The target is a PNPLA domain-containing protein from Mesomycoplasma, possibly a single domain of it.

Target sequence: MDGGIFESSHLNLQAGEQINIALSWMFNSGLLKENENKPELQHPNWWEWLFPTWALAKQTAQGIDYELKLSDWKSKHINENRLKLEETKKRQNQALFTDYDLVLEKLDSRGYWQSVSSSLSINSNVELIKFKVQDSGIYRYIVKKYKSSLFENSVDDSIAVTHTVFKEN

Starting minibinder: DIIERLARAIRRLARIAEGLDPEGRRRALERMAYYHNLISYYSAREEGLEPPPPPIINIYIDGDNIYIRIRR

Backbone model:
């Protein structure tokens, strides 16, 4: 059954072909969120410019408010980001980040998916399958999430998965 | 080992890009997928295969089963 966060399209592979599948993912420490609560500059609505003196005063006030909020946000986020970077470096040596697994499956005659290869981890965030097709058929690959970051404040998965099919020479 | 060096480059890129907005994260994932292409190229050379065709790229963001298929 489908148990992954990503499922490839079905691939019609022939005996003698080779498929290479690579998976990598963003470093999800759960510690960094860029632009969280970052202030946005506000502008008067278009209809407010029917009253130009008032719209200009409002625009000036909105600009000052933005600068003050942005300054406060930057001060808070500079310190928080530094601390998060230090903690992230510590956690990287402990391999405590979310991990994914890559599995190649073949459709059997009964309509069930059977695992025919699983990935070899190259490092903490890269998985690779190199598989020589022995039996022609319909294949797929799936990405499973099997380990979560200790700091699971983020629910996002950001992965890149690619495949290349080589013909026999 | 060039494949391990490429994998370390992917790891470094993923760490640097972790805090970017969604557009920056997408572009970083595209760059990581380019490094997948290089890994496939050097793996193919080691095995005496023809230079690989451009890979089929799938990028999955935000856990909502949204992905972008990119051909190179």

All structures and binding outcomes here are computational predictions, not measurements.

The first variant changes the binder's I to L at position 10, G to K at 19 and I to T at 56. Its predicted hold on the target is far looser than that of the starting design, which remains the baseline. Originally, I10 in the first helix rests against target V126, G19 has no consistent partner, and I56 in the second strand pairs backbones with target H163. The variant cannot be placed reliably on the target, so no new contacts are available to explain the loss.

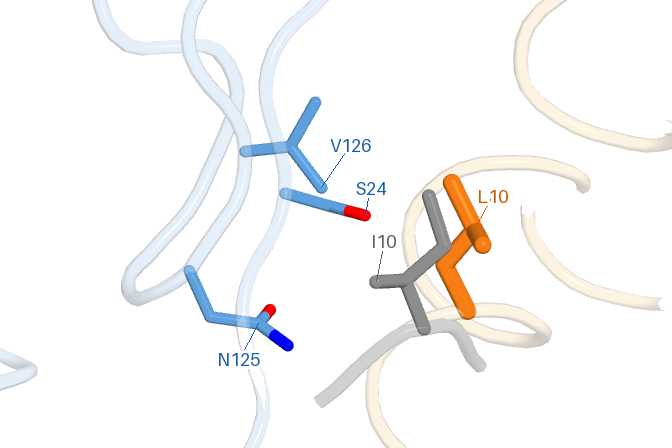
I to L at position 10 near target S24, N125 and V126, with the old side chain gray, the new one orange and target residues blue. The close-ups each come from a single predicted structure, whose polar contacts are dashed; the text follows the consensus of the predictions, so the two can differ.

The next variant combines L to Y at position 29, I to F at 57 and Y to F at 60. The computational screen predicts much weaker binding. In the baseline, L29 on the second helix nestles against target M26, S158 and I159, while I57 meets target T162 and Y60 pairs with target I159. Again no trustworthy complex emerges. The larger rings at 29 and 57 might crowd the interface, but no mutation is tested alone.

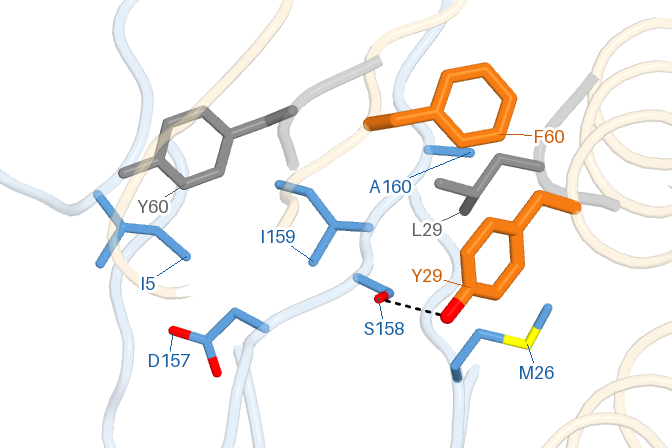
L to Y at position 29 and Y to F at 60, with target M26, S158 and I159.

With P to I at position 52, predicted affinity improves. The loop proline touches only target F166. Isoleucine reaches target E17, V165, F166 and K167, and forms a backbone hydrogen bond with V165. Unlike proline, it has an amide hydrogen to donate, which plausibly helps the loop pair with the target strand. The binder also shifts, adding a backbone bond from its E50 to target K167 and a hydrogen bond from its S40 to target N20. This variant becomes the baseline.

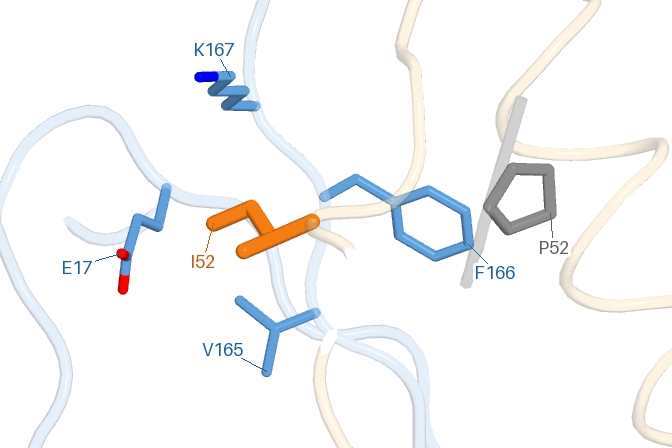
P to I at position 52 beside target E17, V165, F166 and K167, with the old binder laid onto the new pose.

Changing Y to R at position 60 gives a looser modelled hold, and the baseline stands. In the current pose, tyrosine lies against target A160. Arginine instead contacts target I159 and pairs with its backbone, while binder N58 loses target T162 and binder I59 and I61 lose target F6. The cost may come from this rearrangement along the strand more than from arginine itself.

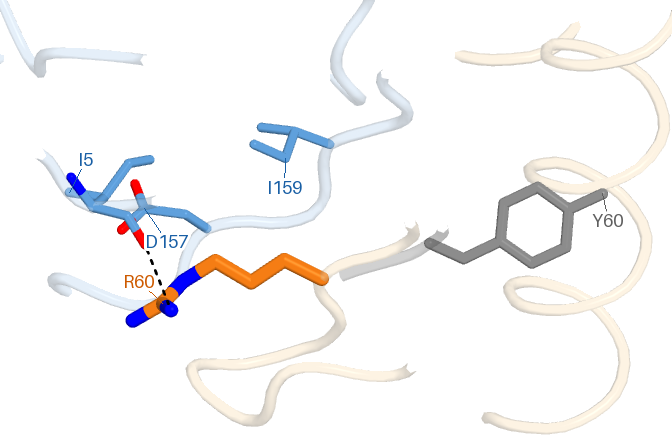
Y to R at position 60 near target I5, D157 and I159, with the old binder laid onto the new pose.

P to S at position 53 is predicted to strengthen binding and is carried forward. This loop proline has no lasting contact, and serine only grazes target T164 and V165. The larger changes lie elsewhere: binder I56 regains its backbone pairing with target H163, and I57 returns to target T162. Binder H36 and S40 lose hydrogen bonds to target T162 and N20, and I52 leaves target F166. A small, flexible residue may let the following strand settle into place.

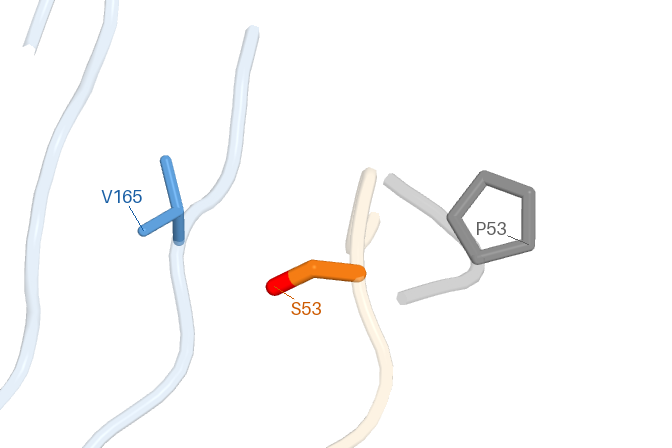
P to S at position 53 beside target V165.

Next come A to N at position 14, M to A at 32 and E to K at 47. Predicted affinity is severely compromised, so none is kept. Position 14 trades contact with target F27 for a hydrogen bond to target N125. M32 spans target S24, W25 and M26, whereas alanine just brushes M26. E47 hydrogen-bonds to target Q18 and forms a salt bridge with target K130, and lysine does neither. The pose shifts, and binder A7 and I10 lose target N123 and V126. Losing methionine's broad nonpolar surface is a plausible cause, though this variant cannot single it out.

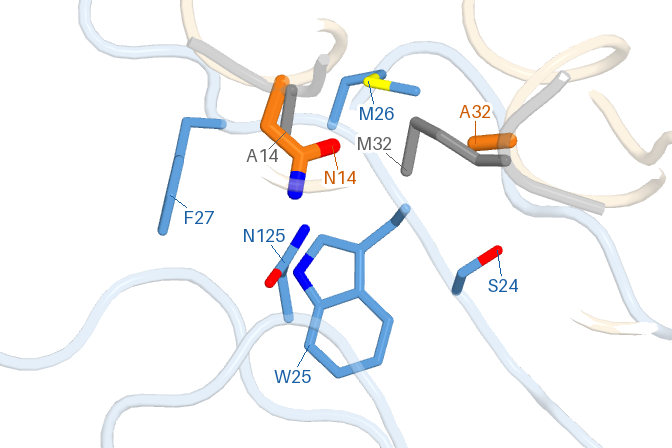
A to N at position 14 and M to A at 32, with target S24, W25, M26, F27 and N125.

Another variant carries S to Y at position 40, N to W at 58 and D to R at 62. Its computed hold is far looser than the baseline's. S40 on the second helix makes a backbone hydrogen bond to target N20, while tyrosine spreads across target N20, A22, T162, H163, T164 and F166, adding hydrogen bonds. Tryptophan keeps N58's contact with target F6 and backbone pairing with V161, and bonds to target Y141. Arginine turns D62's repulsion from target D156 into a salt bridge. Binder E18 loses target F27, but the contacts otherwise look favorable and do not explain the drop. All three mutations are discarded.

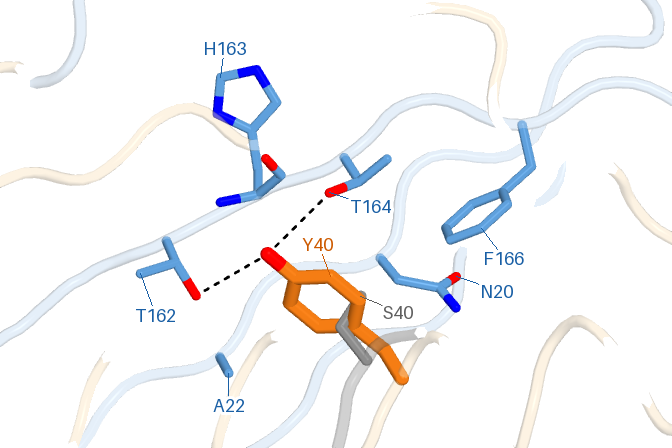
S to Y at position 40 among target N20, A22, T162, H163, T164 and F166.

For I to F at position 10, the screen predicts much weaker binding. Phenylalanine retains isoleucine's contact with target V126 and adds target S24. However, binder A7 loses its backbone bond to target N123, and M32 comes away from target S24 and W25. The ring seems to unseat its neighbors. Together with the earlier leucine variant, this suggests a site sensitive to shape, and isoleucine stays.

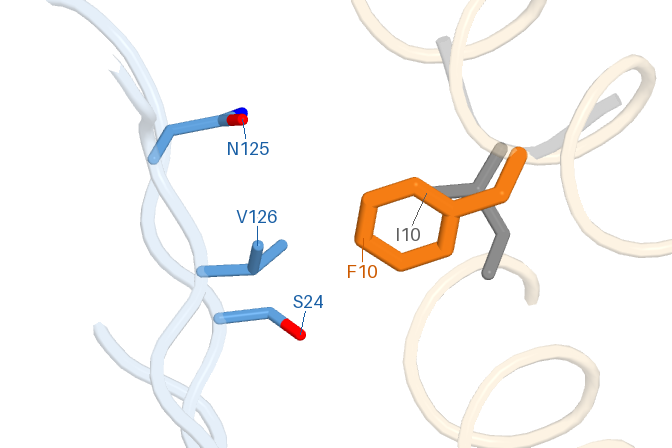
I to F at position 10 near target S24, N125 and V126, with the old binder laid onto the new pose.

The following variant has A to S at position 14, H to N at 36 and E to S at 50. Predicted affinity improves, and all three enter the baseline. Serine 14 keeps alanine's contact with target F27, bonds to its backbone and reaches target M26. On the second helix, histidine bonds to the backbone of target L23, whereas asparagine bonds to the backbones of target A22 and A160 and to S24. An amide can both donate and accept hydrogen bonds, which may suit this spot between two target strands. Serine 50 keeps the backbone pairing with target K167 but loses target N169. Binder I10 and I39 also gain target S24 and L128, respectively. This variant alone cannot apportion the benefit.

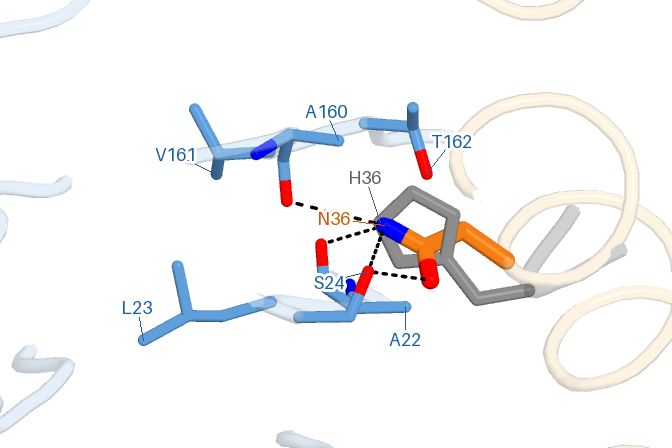
H to N at position 36 among target A22, L23, S24, A160 and T162.

Y to R at position 60, applied to this baseline, leaves the predicted hold about the same and is not adopted. Both residues touch target I159 and pair with its backbone. Arginine gives up target D157 but reaches target I5 and bonds to its backbone. The effect of this mutation apparently depends on context: here the strand pairing is already in place and survives the swap.

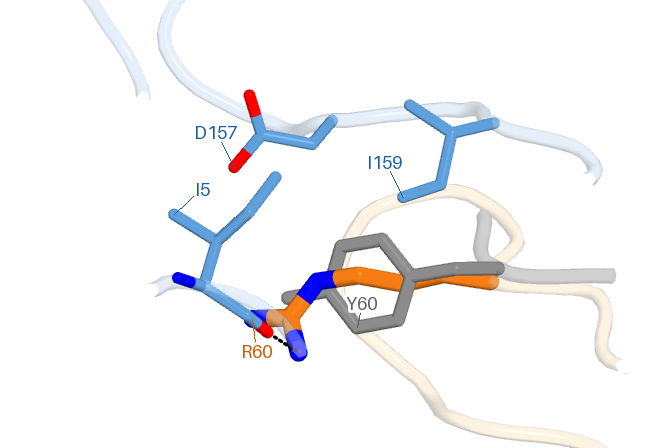
Y to R at position 60 with target I5, D157 and I159.

N to Q at position 36 is predicted to leave binding essentially unchanged. Glutamine preserves the bonds to target A22, A160 and S24 and adds one to target T162, while binder I10 and I39 lose target S24 and L128. The shared amide group appears to matter more than its reach. Asparagine is retained.

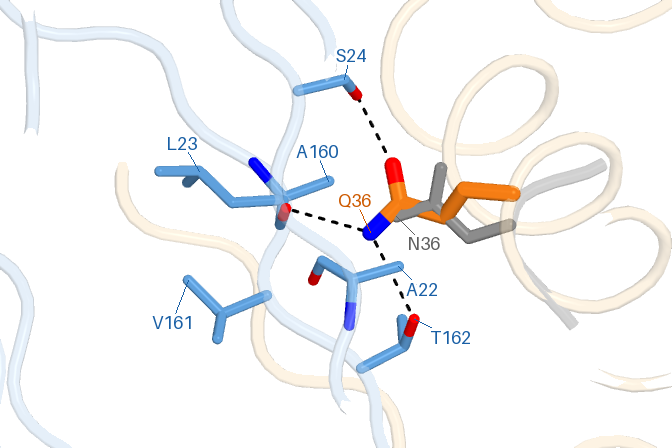
N to Q at position 36 with target A22, S24, A160 and T162.

With S to L at position 50, computed affinity is about level, and serine stays. Leucine maintains the first strand's backbone pairing with target K167 and adds contact with target N169. Extra nonpolar surface by the end of the target chain seems to offer little.

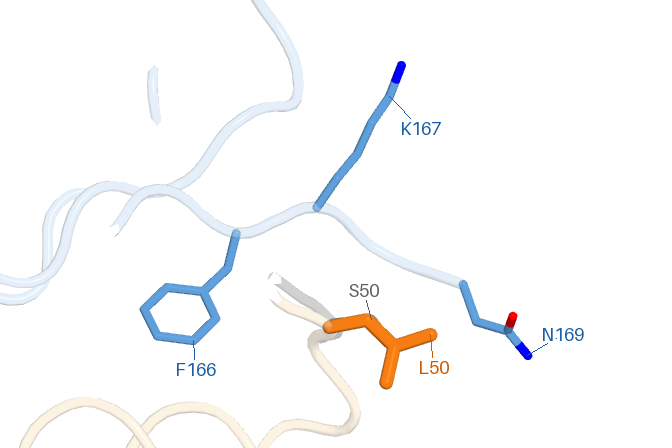
S to L at position 50 beside target F166, K167 and N169.

E to K at position 47, now on its own, makes the modelled hold neither appreciably firmer nor looser. The hydrogen bond to target Q18 and salt bridge with target K130 disappear, leaving two positive charges close together. Glutamate is kept, but these interactions look dispensable. By inference, the earlier large loss involving this mutation owes more to the changes at 14 or 32.

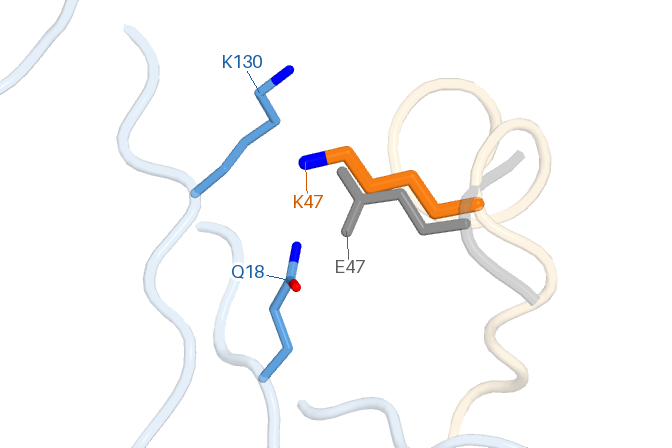
E to K at position 47 near target Q18 and K130.

S to E at position 50 restores the original residue, and the screen predicts little change in binding. Glutamate regains target N169 and, like serine and leucine, pairs with the backbone of target K167. Serine stays, although this reversal suggests that the earlier three-mutation gain comes from position 14, position 36 or both.

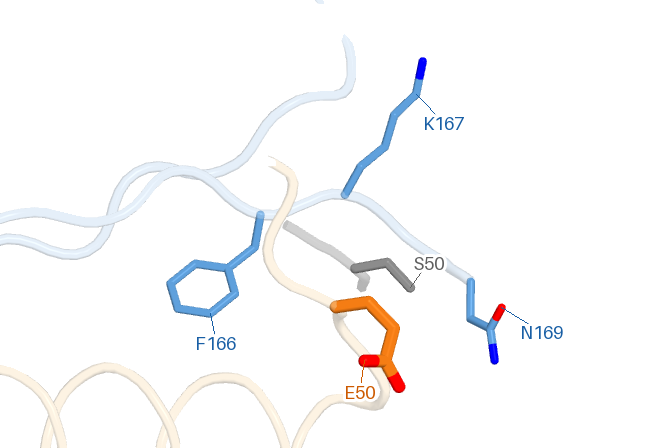
S to E at position 50 beside target F166, K167 and N169.

For I to G at position 56, predicted affinity is roughly unaltered, and the baseline is kept. Glycine loses the side-chain contact with target H163 but preserves the backbone pairing, which appears to be this position's main contribution. Elsewhere, binder R11 gains target F27, and S14 switches its hydrogen bond from target F27 to N125.

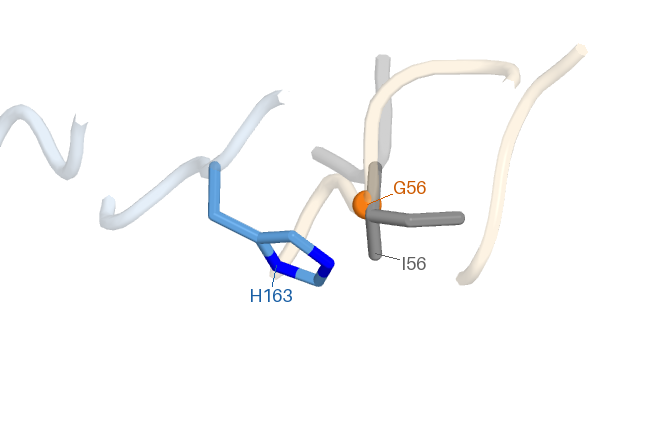
I to G at position 56 beside target H163.

S to I at position 53 loosens the predicted hold and is dropped. Where serine skims target T164 and V165, isoleucine presses against V165, and binder N58 loses a hydrogen bond to the backbone of target V161. Like proline, a branched residue may restrict this loop and disturb the strand that follows.

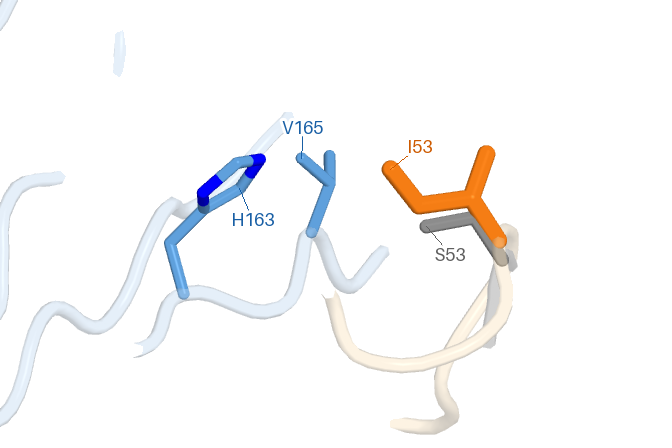
S to I at position 53 near target H163 and V165.

The best design overall carries A to S at position 14, H to N at 36, E to S at 50, P to I at 52 and P to S at 53. It is predicted to bind far better than the starting design, with a confidently modelled interface.

Final sequence: DIIERLARAIRRLSRIAEGLDPEGRRRALERMAYYNNLISYYSAREEGLSPISPPIINIYIDGDNIYIRIRR

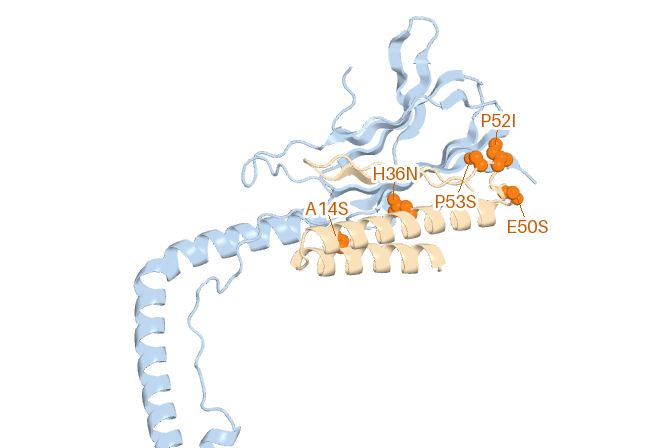
The final complex, with the target pale blue, the binder pale orange and side chains that differ from the start as orange spheres.

The predictions favor a binder that pairs its backbone along the target's D157 to K167 stretch, through binder positions 50, 52, 56, 58, 60 and 62. They favor isoleucine at 52 and a small, flexible residue at 53, avoiding proline at either and isoleucine at 53. Side-chain identity matters little among the residues tried at 47 and 50, and glycine is tolerated at 56. Tyrosine is the safer choice at 60.

On the helices, the predictions favor isoleucine at 10 against target V126, serine at 14 by target F27, and an amide at 36 bridging target A22, S24 and A160, though the gains at 14 and 36 are not separated. L29 and M32 are worth preserving around target M26, with the caveat that each is changed only in combination. Avoid phenylalanine at 10, and be wary of added bulk at 29, 40, 57 and 58: the combined variants placing aromatic rings there are predicted to bind far worse, even when they make new contacts.